# Design review: a two-helix minibinder against a Penicillium transposable element protein

The target is a transposable element protein from Penicillium; the sequence shown may be a single domain of it.

Target sequence: MKLILSHHHHTSITMPSTQLTQVPQSVLDLSGDLEELVYTKAAIGIYDRTMLAIVNPTTTPMELNLHHGSWLQAKSKVASLHRSIVADFNRLPRQMKRTFVRANRLTLSEHGFRPSADNLEITRPGSRRAIALL

Starting design of the binder: MTEEEREEIDAEFRAAWQELNAAVIRFFAVGRRLRQASRNGSDSDEVRRLRAEVRRAFDDVLVKQARIISVHRRRNQ

The predicted pose of the binder on its target:
């Protein structure tokens, strides 16, 4: 039996410990937040692609408002999740921080998070620290 | 196309917008429930059930997207 849903549908979010056993709560919190971020950004992409496909000079302001409201909710959710992910990461045990970053470096990078050289910190997209480290 | 047919497809287009927005709102609501269950240490069966619900809610968003694009194509030609 294949438990690929956690890996395939979550854009390769990888648990840092042994498979499916003895995962600390702080890792579950972080993984859940990152998973929700991935799904939330997928919904934003749906709105963007729908907008590109159907917006034209005759699209009414009412039609734009219906789409725009849900788009704004999704964007606000992303900002909140960025903060929660950093907070959840900071609560990980030291060794779990390193293990999590090594296991998920590509996913973190794809979503704008930048791990420190020692893998003990991450910075969220667009933060002042991320800009200064570049 | 007749005036009556145009009015019907315009109404269908507006309804498809409303359905897409509603589906996204439901998806976010289910996502919040999953996150809360995970953070509250809910048992693995409840978390698994909520993950399936999140997936179904996202699939519904995709259905609504396909519908509005289809209506849009008919609306324009």
């Amino acid at each position: 039996m294949k438990l690929i849903l956690s890996h395939h549908h979550h854009t390769s979010i990888t648990m840092p410990s042994t498979q499916l056993t003895q995962v600390p709560q702080s890792v579950l919190d972080l993984s859940g937040d990152l998973e929700e971020l991935v799904y939330t950004k997928a919904a934003i992409g749906i709105y963007d692609r729908t907008m590109l496909a159907i917006v034209n000079p005759t699209t009414t302001p009412m039609e734009l408002n219906l789409h725009h409201g849900s788009w704004l909710q999704a964007k606000s959710k992303v900002a909140s999740l960025h903060r929660s992910i950093v907070a959840d990461f900071n609560r990980l045990p030291r060794q779990m921080k390193r293990t999590f970053v090594r296991a998920n470096r590509l996913t973190l990078s794809e979503h704008g998070f930048r791990p420190s050289a020692d893998n003990l910190e991450i910075t969220r997209p667009g933060s002042r620290r991320a800009i200064a480290l570049l | 196309m007749t005036e009556e047919e145009r009015e019907e497809i315009d109404a269908e287009f507006r309804a498809a917008w409303q359905e897409l927005n509603a589906a996204v709102i439901r998806f976010f609501a289910v996502g919040r429930r999953l996150r809360q269950a995970s953070r509250n240490g809910s048992d693995s069966d409840e978390v698994r059930r909520l993950r399936a619900e999140v997936r179904r809610a996202f699939d519904d968003v995709l259905v609504k997207q396909a519908r509005i694009i289809s209506v849009h194509r008919r609306r324009n030609q």

Every structure and every outcome described here was computed, and none was measured in a laboratory.

## 1. Ile68 to Leu

The first candidate carried one mutation in helix 2 of the binder, Ile68 to Leu. Its predicted affinity was essentially unchanged, so the starting design stayed as the current lead. Ile68 had lain against the target's Ile54. Leu68 made only slight contact with Ile54 and with Thr50 of the target. The two side chains are equally greasy and similar in size, which probably explains why the exchange was neutral.

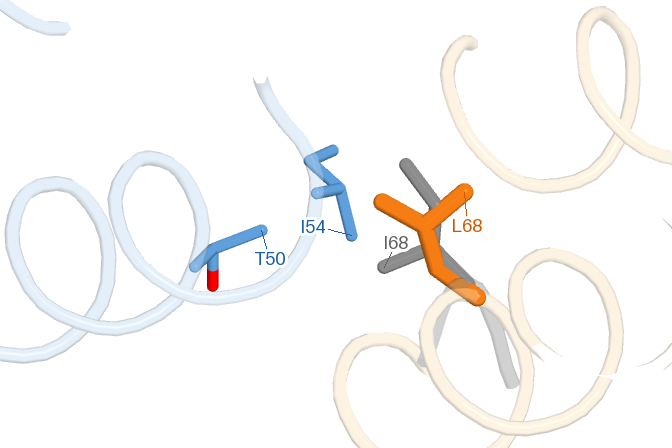
Close-up of the binder's Ile68 to Leu beside the target's Thr50 and Ile54, with the old side chain gray, the new one orange and the target blue. Only one of the repeated predictions is pictured each time, with dashes for its possible hydrogen bonds; some don't hold up in repeat predictions, and the text doesn't count them.

## 2. Arg32 to His and Ser38 to Ile

This candidate combined two helix 1 mutations, Arg32 to His and Ser38 to Ile. It was far superior by the score and became the current lead, so both changes were carried forward. Position 32 had only marginal contact with the target's Glu36 and Lys77, before and after. At position 38 the binder's backbone kept its hydrogen bond to the target's Gln25, while the new Ile side chain also settled against Leu28. That added greasy contact is a plausible source of the gain, but the two mutations were made together and their shares cannot be separated.

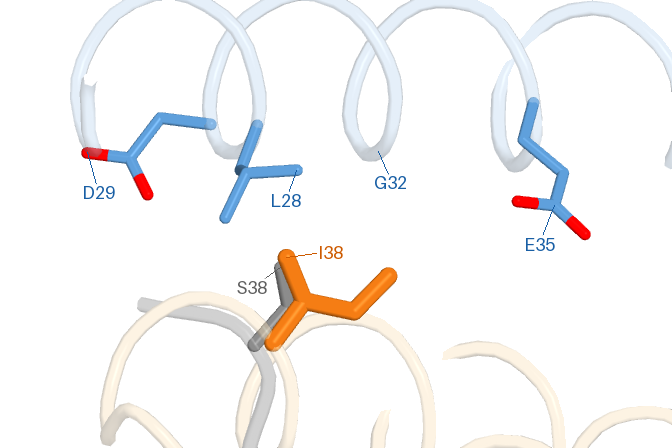
Close-up of the binder's Ser38 to Ile with the target's Leu28, Asp29, Gly32 and Glu35.

## 3. Arg51 to Gln and Gln65 to Ser

Here two helix 2 residues were changed, Arg51 to Gln and Gln65 to Ser. The candidate was inferior by the score, and the current lead was kept. Arg51 had formed a salt bridge with the target's Glu35; Gln51, which has no charge, was left with slight contact there. Ser65 kept the hydrogen bond to Thr50 but was too short to preserve the packing against Ile46. Elsewhere, the binder's Asn21 lost its hydrogen bond to Tyr47. The loss of a charge pair probably contributed, though the pairing hides how much each mutation cost.

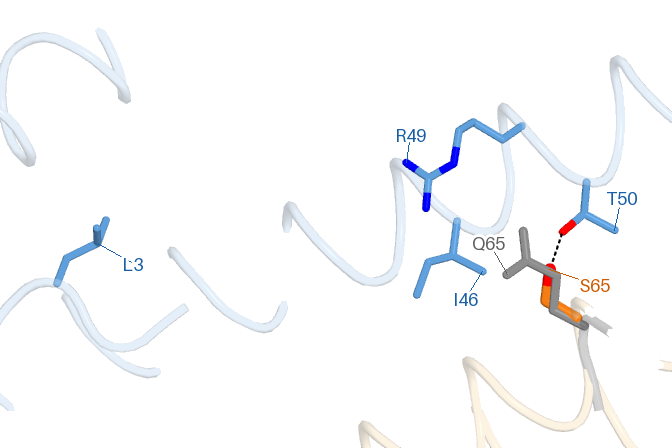
Close-up of the binder's Gln65 to Ser with the target's Leu3, Ile46, Arg49 and Thr50.

## 4. Gly31 to Arg and Ile38 to Phe

Both mutations fell in helix 1: Gly31 to Arg and Ile38 to Phe. The modelled interface deteriorated badly, and the current lead stood. Gly31 had touched the target's Glu36 only lightly, whereas Ile38 had rested on Leu28 while its backbone bonded to Gln25. In the new model neither Arg31 nor Phe38 could be placed with confidence, so there are no reliable new contacts to read. Two much larger side chains introduced close together may have been hard to fit, but which one did the harm is unknown.

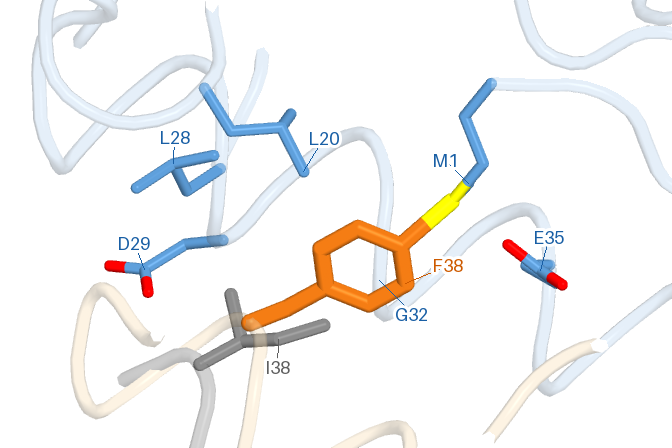
Close-up of the binder's Ile38 to Phe with the target's Met1, Leu20, Leu28, Asp29, Gly32 and Glu35.

## 5. Phe58 to Leu and Arg75 to Glu

This candidate changed two helix 2 positions, Phe58 to Leu and Arg75 to Glu. Predicted affinity fell a long way, and the current lead did not change. Phe58 had covered the target's Leu5, Ala42 and Ile46, of which Leu58 retained only a faint touch on Ile46. Arg75 had paired with the target's Glu63; Glu75 hydrogen-bonded to Asn56 instead. The binder's Arg14 picked up a salt bridge with Glu63, but this did not rescue the score. Lost aromatic surface and a reversed charge are both reasonable suspects, and the pair does not tell them apart.

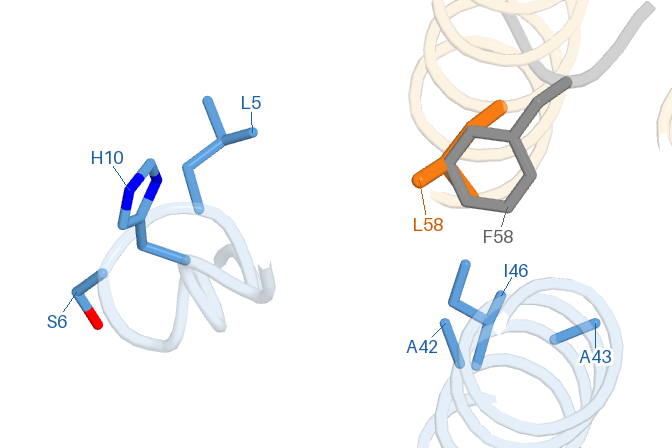
Close-up of the binder's Phe58 to Leu with the target's Leu5, Ser6, His10, Ala42, Ala43 and Ile46.

## 6. Leu20 to Ala and Arg75 to Phe

One mutation was made in each helix: Leu20 to Ala in helix 1 and Arg75 to Phe in helix 2. The result was far inferior by the score, leaving the current lead in place. Leu20 had made light contact with the target's Ile46, Tyr47 and Thr50, and Ala20 held none of it steadily. Phe75 found no lasting partner either, and the salt bridge to Glu63 was gone. An uncharged ring cannot replace that charge pair, which may account for part of the fall; the cost of trimming Leu20 remains unresolved.

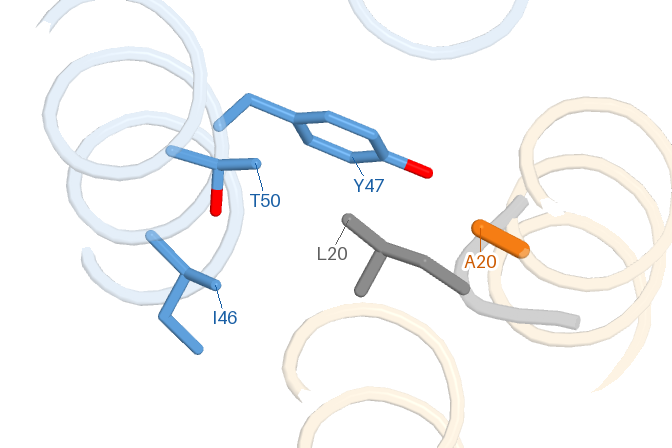
Close-up of the binder's Leu20 to Ala with the target's Ile46, Tyr47 and Thr50.

## 7. Phe13 to Tyr

The single mutation was Phe13 to Tyr, in helix 1. Predicted affinity fell, and the current lead was retained. Both side chains lay against the target's Ile54 and Glu63, and no other contact changed. The contacts therefore do not explain the result.

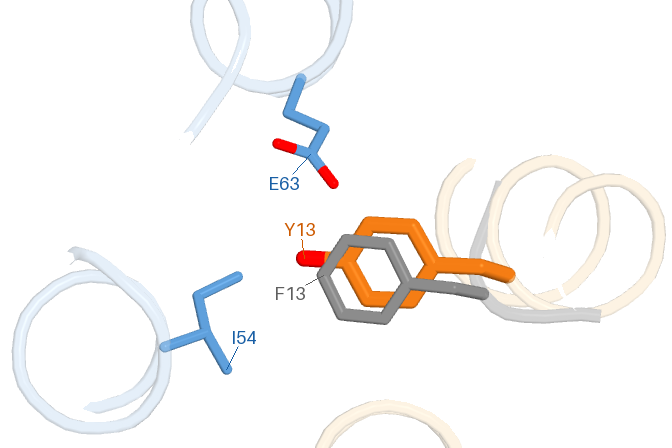
Close-up of the binder's Phe13 to Tyr with the target's Ile54 and Glu63.

## 8. Phe27 to Ala

Phe27, in helix 1, was cut back to Ala. The candidate proved inferior by the score, so the current lead still held Phe27. That Phe had been packed against the target's Tyr39 and Ala43, and Ala27 kept no steady contact with either. The small methyl group was probably too short to fill the space.

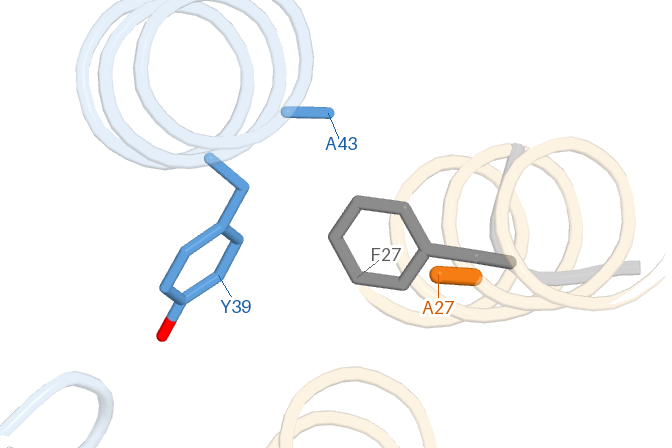
Close-up of the binder's Phe27 to Ala with the target's Tyr39 and Ala43.

## 9. Phe27 to Val

The same helix 1 residue was changed again, this time from Phe27 to Val. The modelled interface improved greatly, and this candidate became the current lead with Val27 carried forward. Val27 still rested on the target's Tyr39 and Ala43, the contacts Phe27 had made. Nearby, the binder's Trp17 gained a hydrogen bond to Tyr47, and Arg14 came to lie against Leu66. A side chain of intermediate size may suit this spot best, long enough to reach the target without the bulk of a ring.

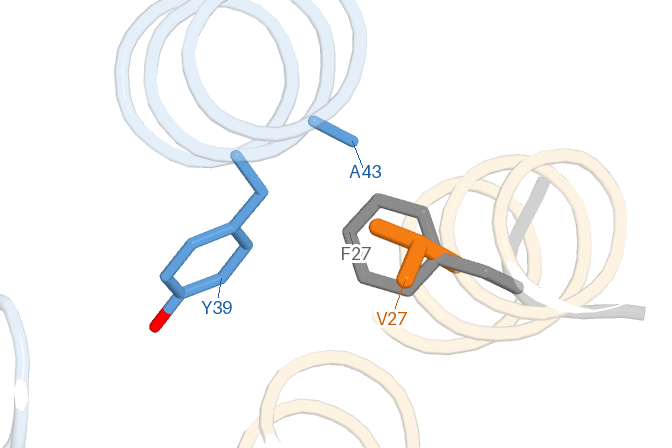
Close-up of the binder's Phe27 to Val with the target's Tyr39 and Ala43.

## 10. Phe28 to Tyr

Next along helix 1, Phe28 was changed to Tyr. Predicted affinity held level, and the current lead was not replaced. The ring stayed against the target's Thr40, Ile44 and Ala74, exchanging contact with Lys77 for contact with Gln73. Ile38 lost its packing on Leu28 and its backbone hydrogen bond to Gln25, while the binder's Leu34 gained contact with Glu35 and Tyr39. Retention of the aromatic ring probably explains why so little changed overall.

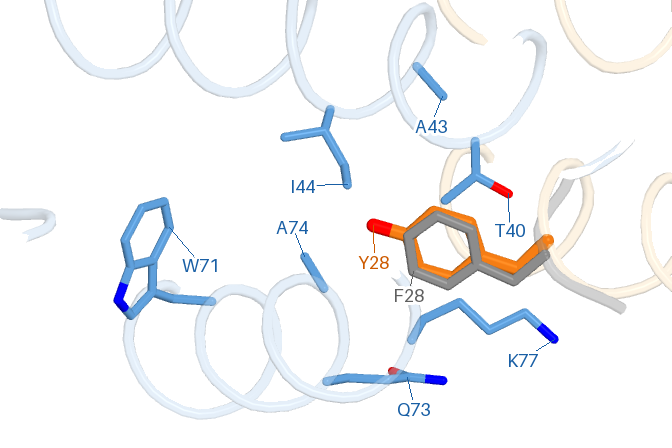
Close-up of the binder's Phe28 to Tyr with the target's Thr40, Ala43, Ile44, Trp71, Gln73, Ala74 and Lys77.

## 11. Ile68 to Phe

Position 68 in helix 2 was revisited with Ile68 to Phe. The candidate was inferior by the score, and the current lead kept Ile68. Phe68 actually touched more of the target, adding Thr50 and Met51 to Ile54. Meanwhile three helix 1 residues of the binder gave up contacts: Arg14 with Leu66, Trp17 with Ile54, and Leu20 with Thr50. The larger ring may have gained its own contacts at its neighbors' expense.

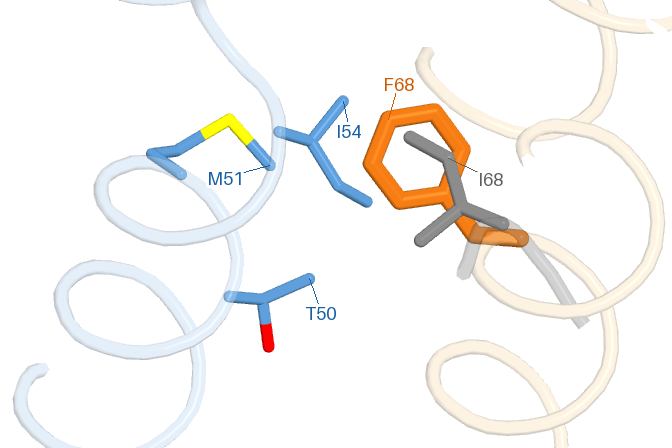
Close-up of the binder's Ile68 to Phe with the target's Thr50, Met51 and Ile54.

## 12. Trp17 to Phe

In helix 1, Trp17 was changed to Phe. Predicted affinity declined, and the current lead remained. Trp17 had hydrogen-bonded to the target's Tyr47 and covered Met51, Ile54, Glu63 and Leu66. Phe17 held on to Met51 and Glu63 and reached His67, but lost the rest. Its smaller ring, with no group able to hydrogen-bond, is a likely reason for the drop.

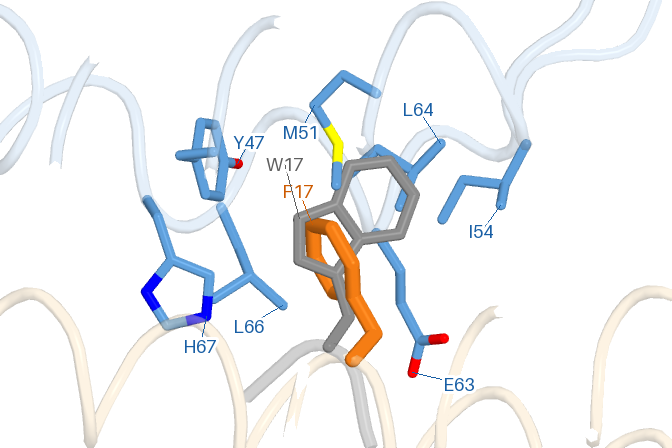
Close-up of the binder's Trp17 to Phe with the target's Tyr47, Met51, Ile54, Glu63, Leu64, Leu66 and His67.

## 13. Arg14 to Ser and Arg51 to Lys

This candidate joined Arg14 to Ser in helix 1 with Arg51 to Lys in helix 2. By the score it matched the current lead, which was kept. Arg14 had lain along the target's Met62 and Leu66, while Ser14 only grazed Glu63. Lys51 gave up some packing but preserved the salt bridge with Glu35. Keeping the positive charge at position 51 may have helped the pair hold level, though opposing effects could also have canceled.

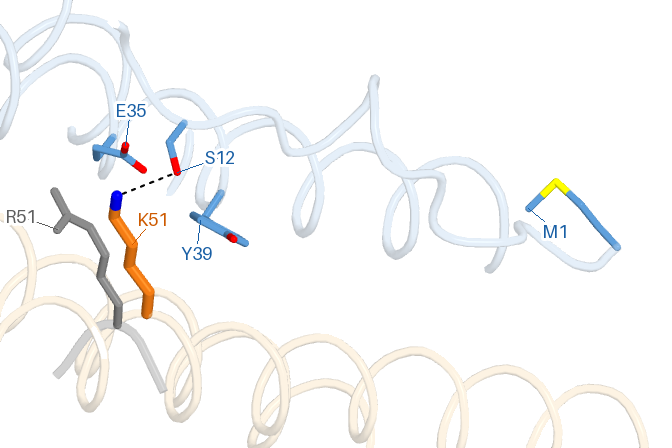
Close-up of the binder's Arg51 to Lys with the target's Met1, Ser12, Glu35 and Tyr39.

## 14. Val61 to Thr

Val61, in helix 2, was changed to Thr. The modelled interface deteriorated, and the current lead was unchanged. Val61 had been pressed against the target's Ile46; Thr61 made only slight contact with it. The two side chains are close in size, so the likelier problem is a polar hydroxyl placed beside a greasy residue.

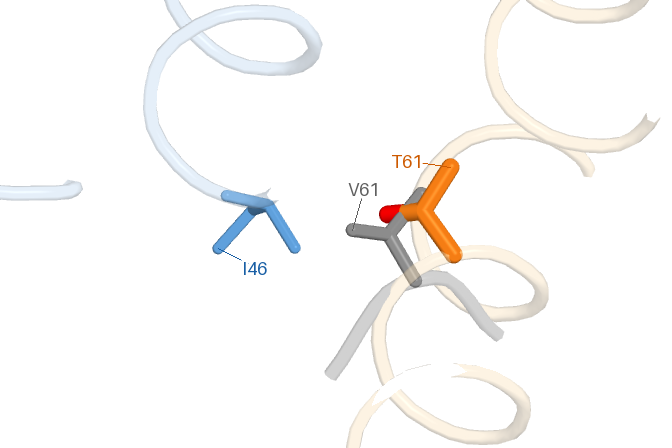
Close-up of the binder's Val61 to Thr with the target's Ile46.

## 15. Arg75 to Gln

Arg75 in helix 2 was changed to Gln, with no accompanying mutation. The outcome was inferior by the score, and the current lead retained Arg75. The salt bridge with the target's Glu63 disappeared, and Gln75 found no steady contact of its own. Phe13 also moved off Glu63, and both Arg14 and Trp17 lost contact with Leu66. Loss of the positive charge opposite Glu63 is the simplest explanation.

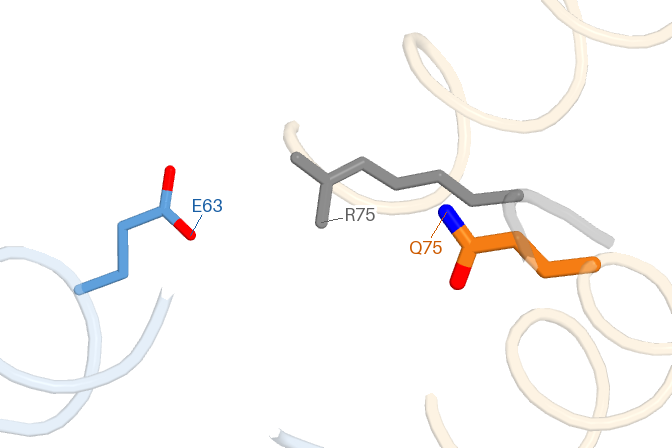
Close-up of the binder's Arg75 to Gln with the target's Glu63.

## 16. Asn21 to His and Val27 to Phe

Two helix 1 residues were changed, Asn21 to His and Val27 back to Phe. Predicted affinity fell sharply, and the current lead stood. Asn21 had hydrogen-bonded to the target's Tyr47 and to the backbone of Leu66; His21 bonded to and rested on Ser70 instead. Phe27 touched the same Tyr39 and Ala43 as Val27, but Trp17 lost its hydrogen bond to Tyr47. Since Phe27 to Val alone had brought a large gain, its reversal probably explains much of the fall. What His21 added is unclear.

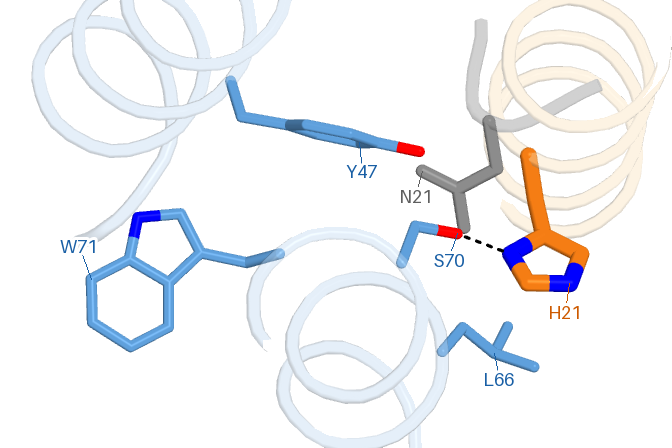
Close-up of the binder's Asn21 to His with the target's Tyr47, Leu66, Ser70 and Trp71.

## The best design

The best design overall was the candidate from trial 9, which differs from the start by Phe27 to Val, Arg32 to His and Ser38 to Ile. It was far superior to the starting design by the score.

Final sequence: MTEEEREEIDAEFRAAWQELNAAVIRVFAVGHRLRQAIRNGSDSDEVRRLRAEVRRAFDDVLVKQARIISVHRRRNQ

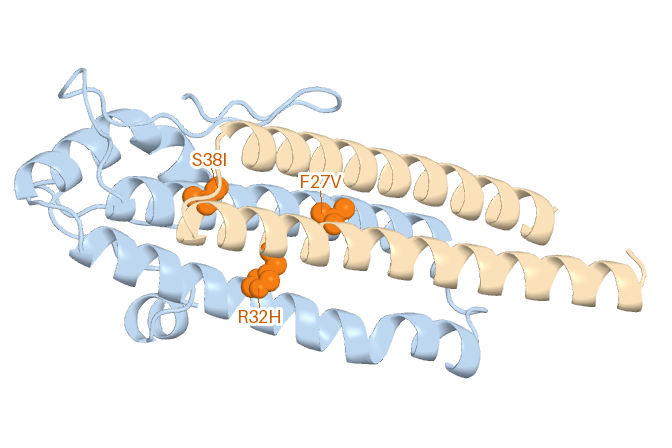
The whole final complex, with the target pale blue, the binder pale orange and the side chains that differ from the start shown as orange spheres.

## What this target wants from a binder

The predictions favor a greasy center flanked by positive charges. On helix 1, they favor Phe at position 13 and Trp at 17, the latter reaching the target's Tyr47, Met51, Ile54 and Leu66. Position 27, facing Tyr39 and Ala43, needs a mid-sized greasy side chain: Val surpassed Phe, and Ala was worse than Phe. Position 28 accepts Phe or Tyr. Ile38 came with a large gain, but only alongside His32, so its own value is likely rather than shown.

On helix 2, Val61 should stay greasy against Ile46. Position 68 accepts Ile or Leu, while Phe was worse. Phe58 covers Ala42, Ala43 and Ile46 and looks worth keeping, although it was tested only in a pair.

Arg75 opposite Glu63 has the clearest charge requirement, since Gln alone lowered the score and both paired replacements did badly. A positive charge at position 51, facing Glu35, also seems wise: Lys was tolerated in one pair, and Gln appeared in a worse one. Arg35 and Arg39 form salt bridges with the target's acidic residues, including Asp33, but were never varied.

The predictions advise against losing the charge at position 75, placing a polar group at 61, or shrinking Trp17. Large side chains at 31 and 38 together are also a poor bet, though the one at fault is unknown.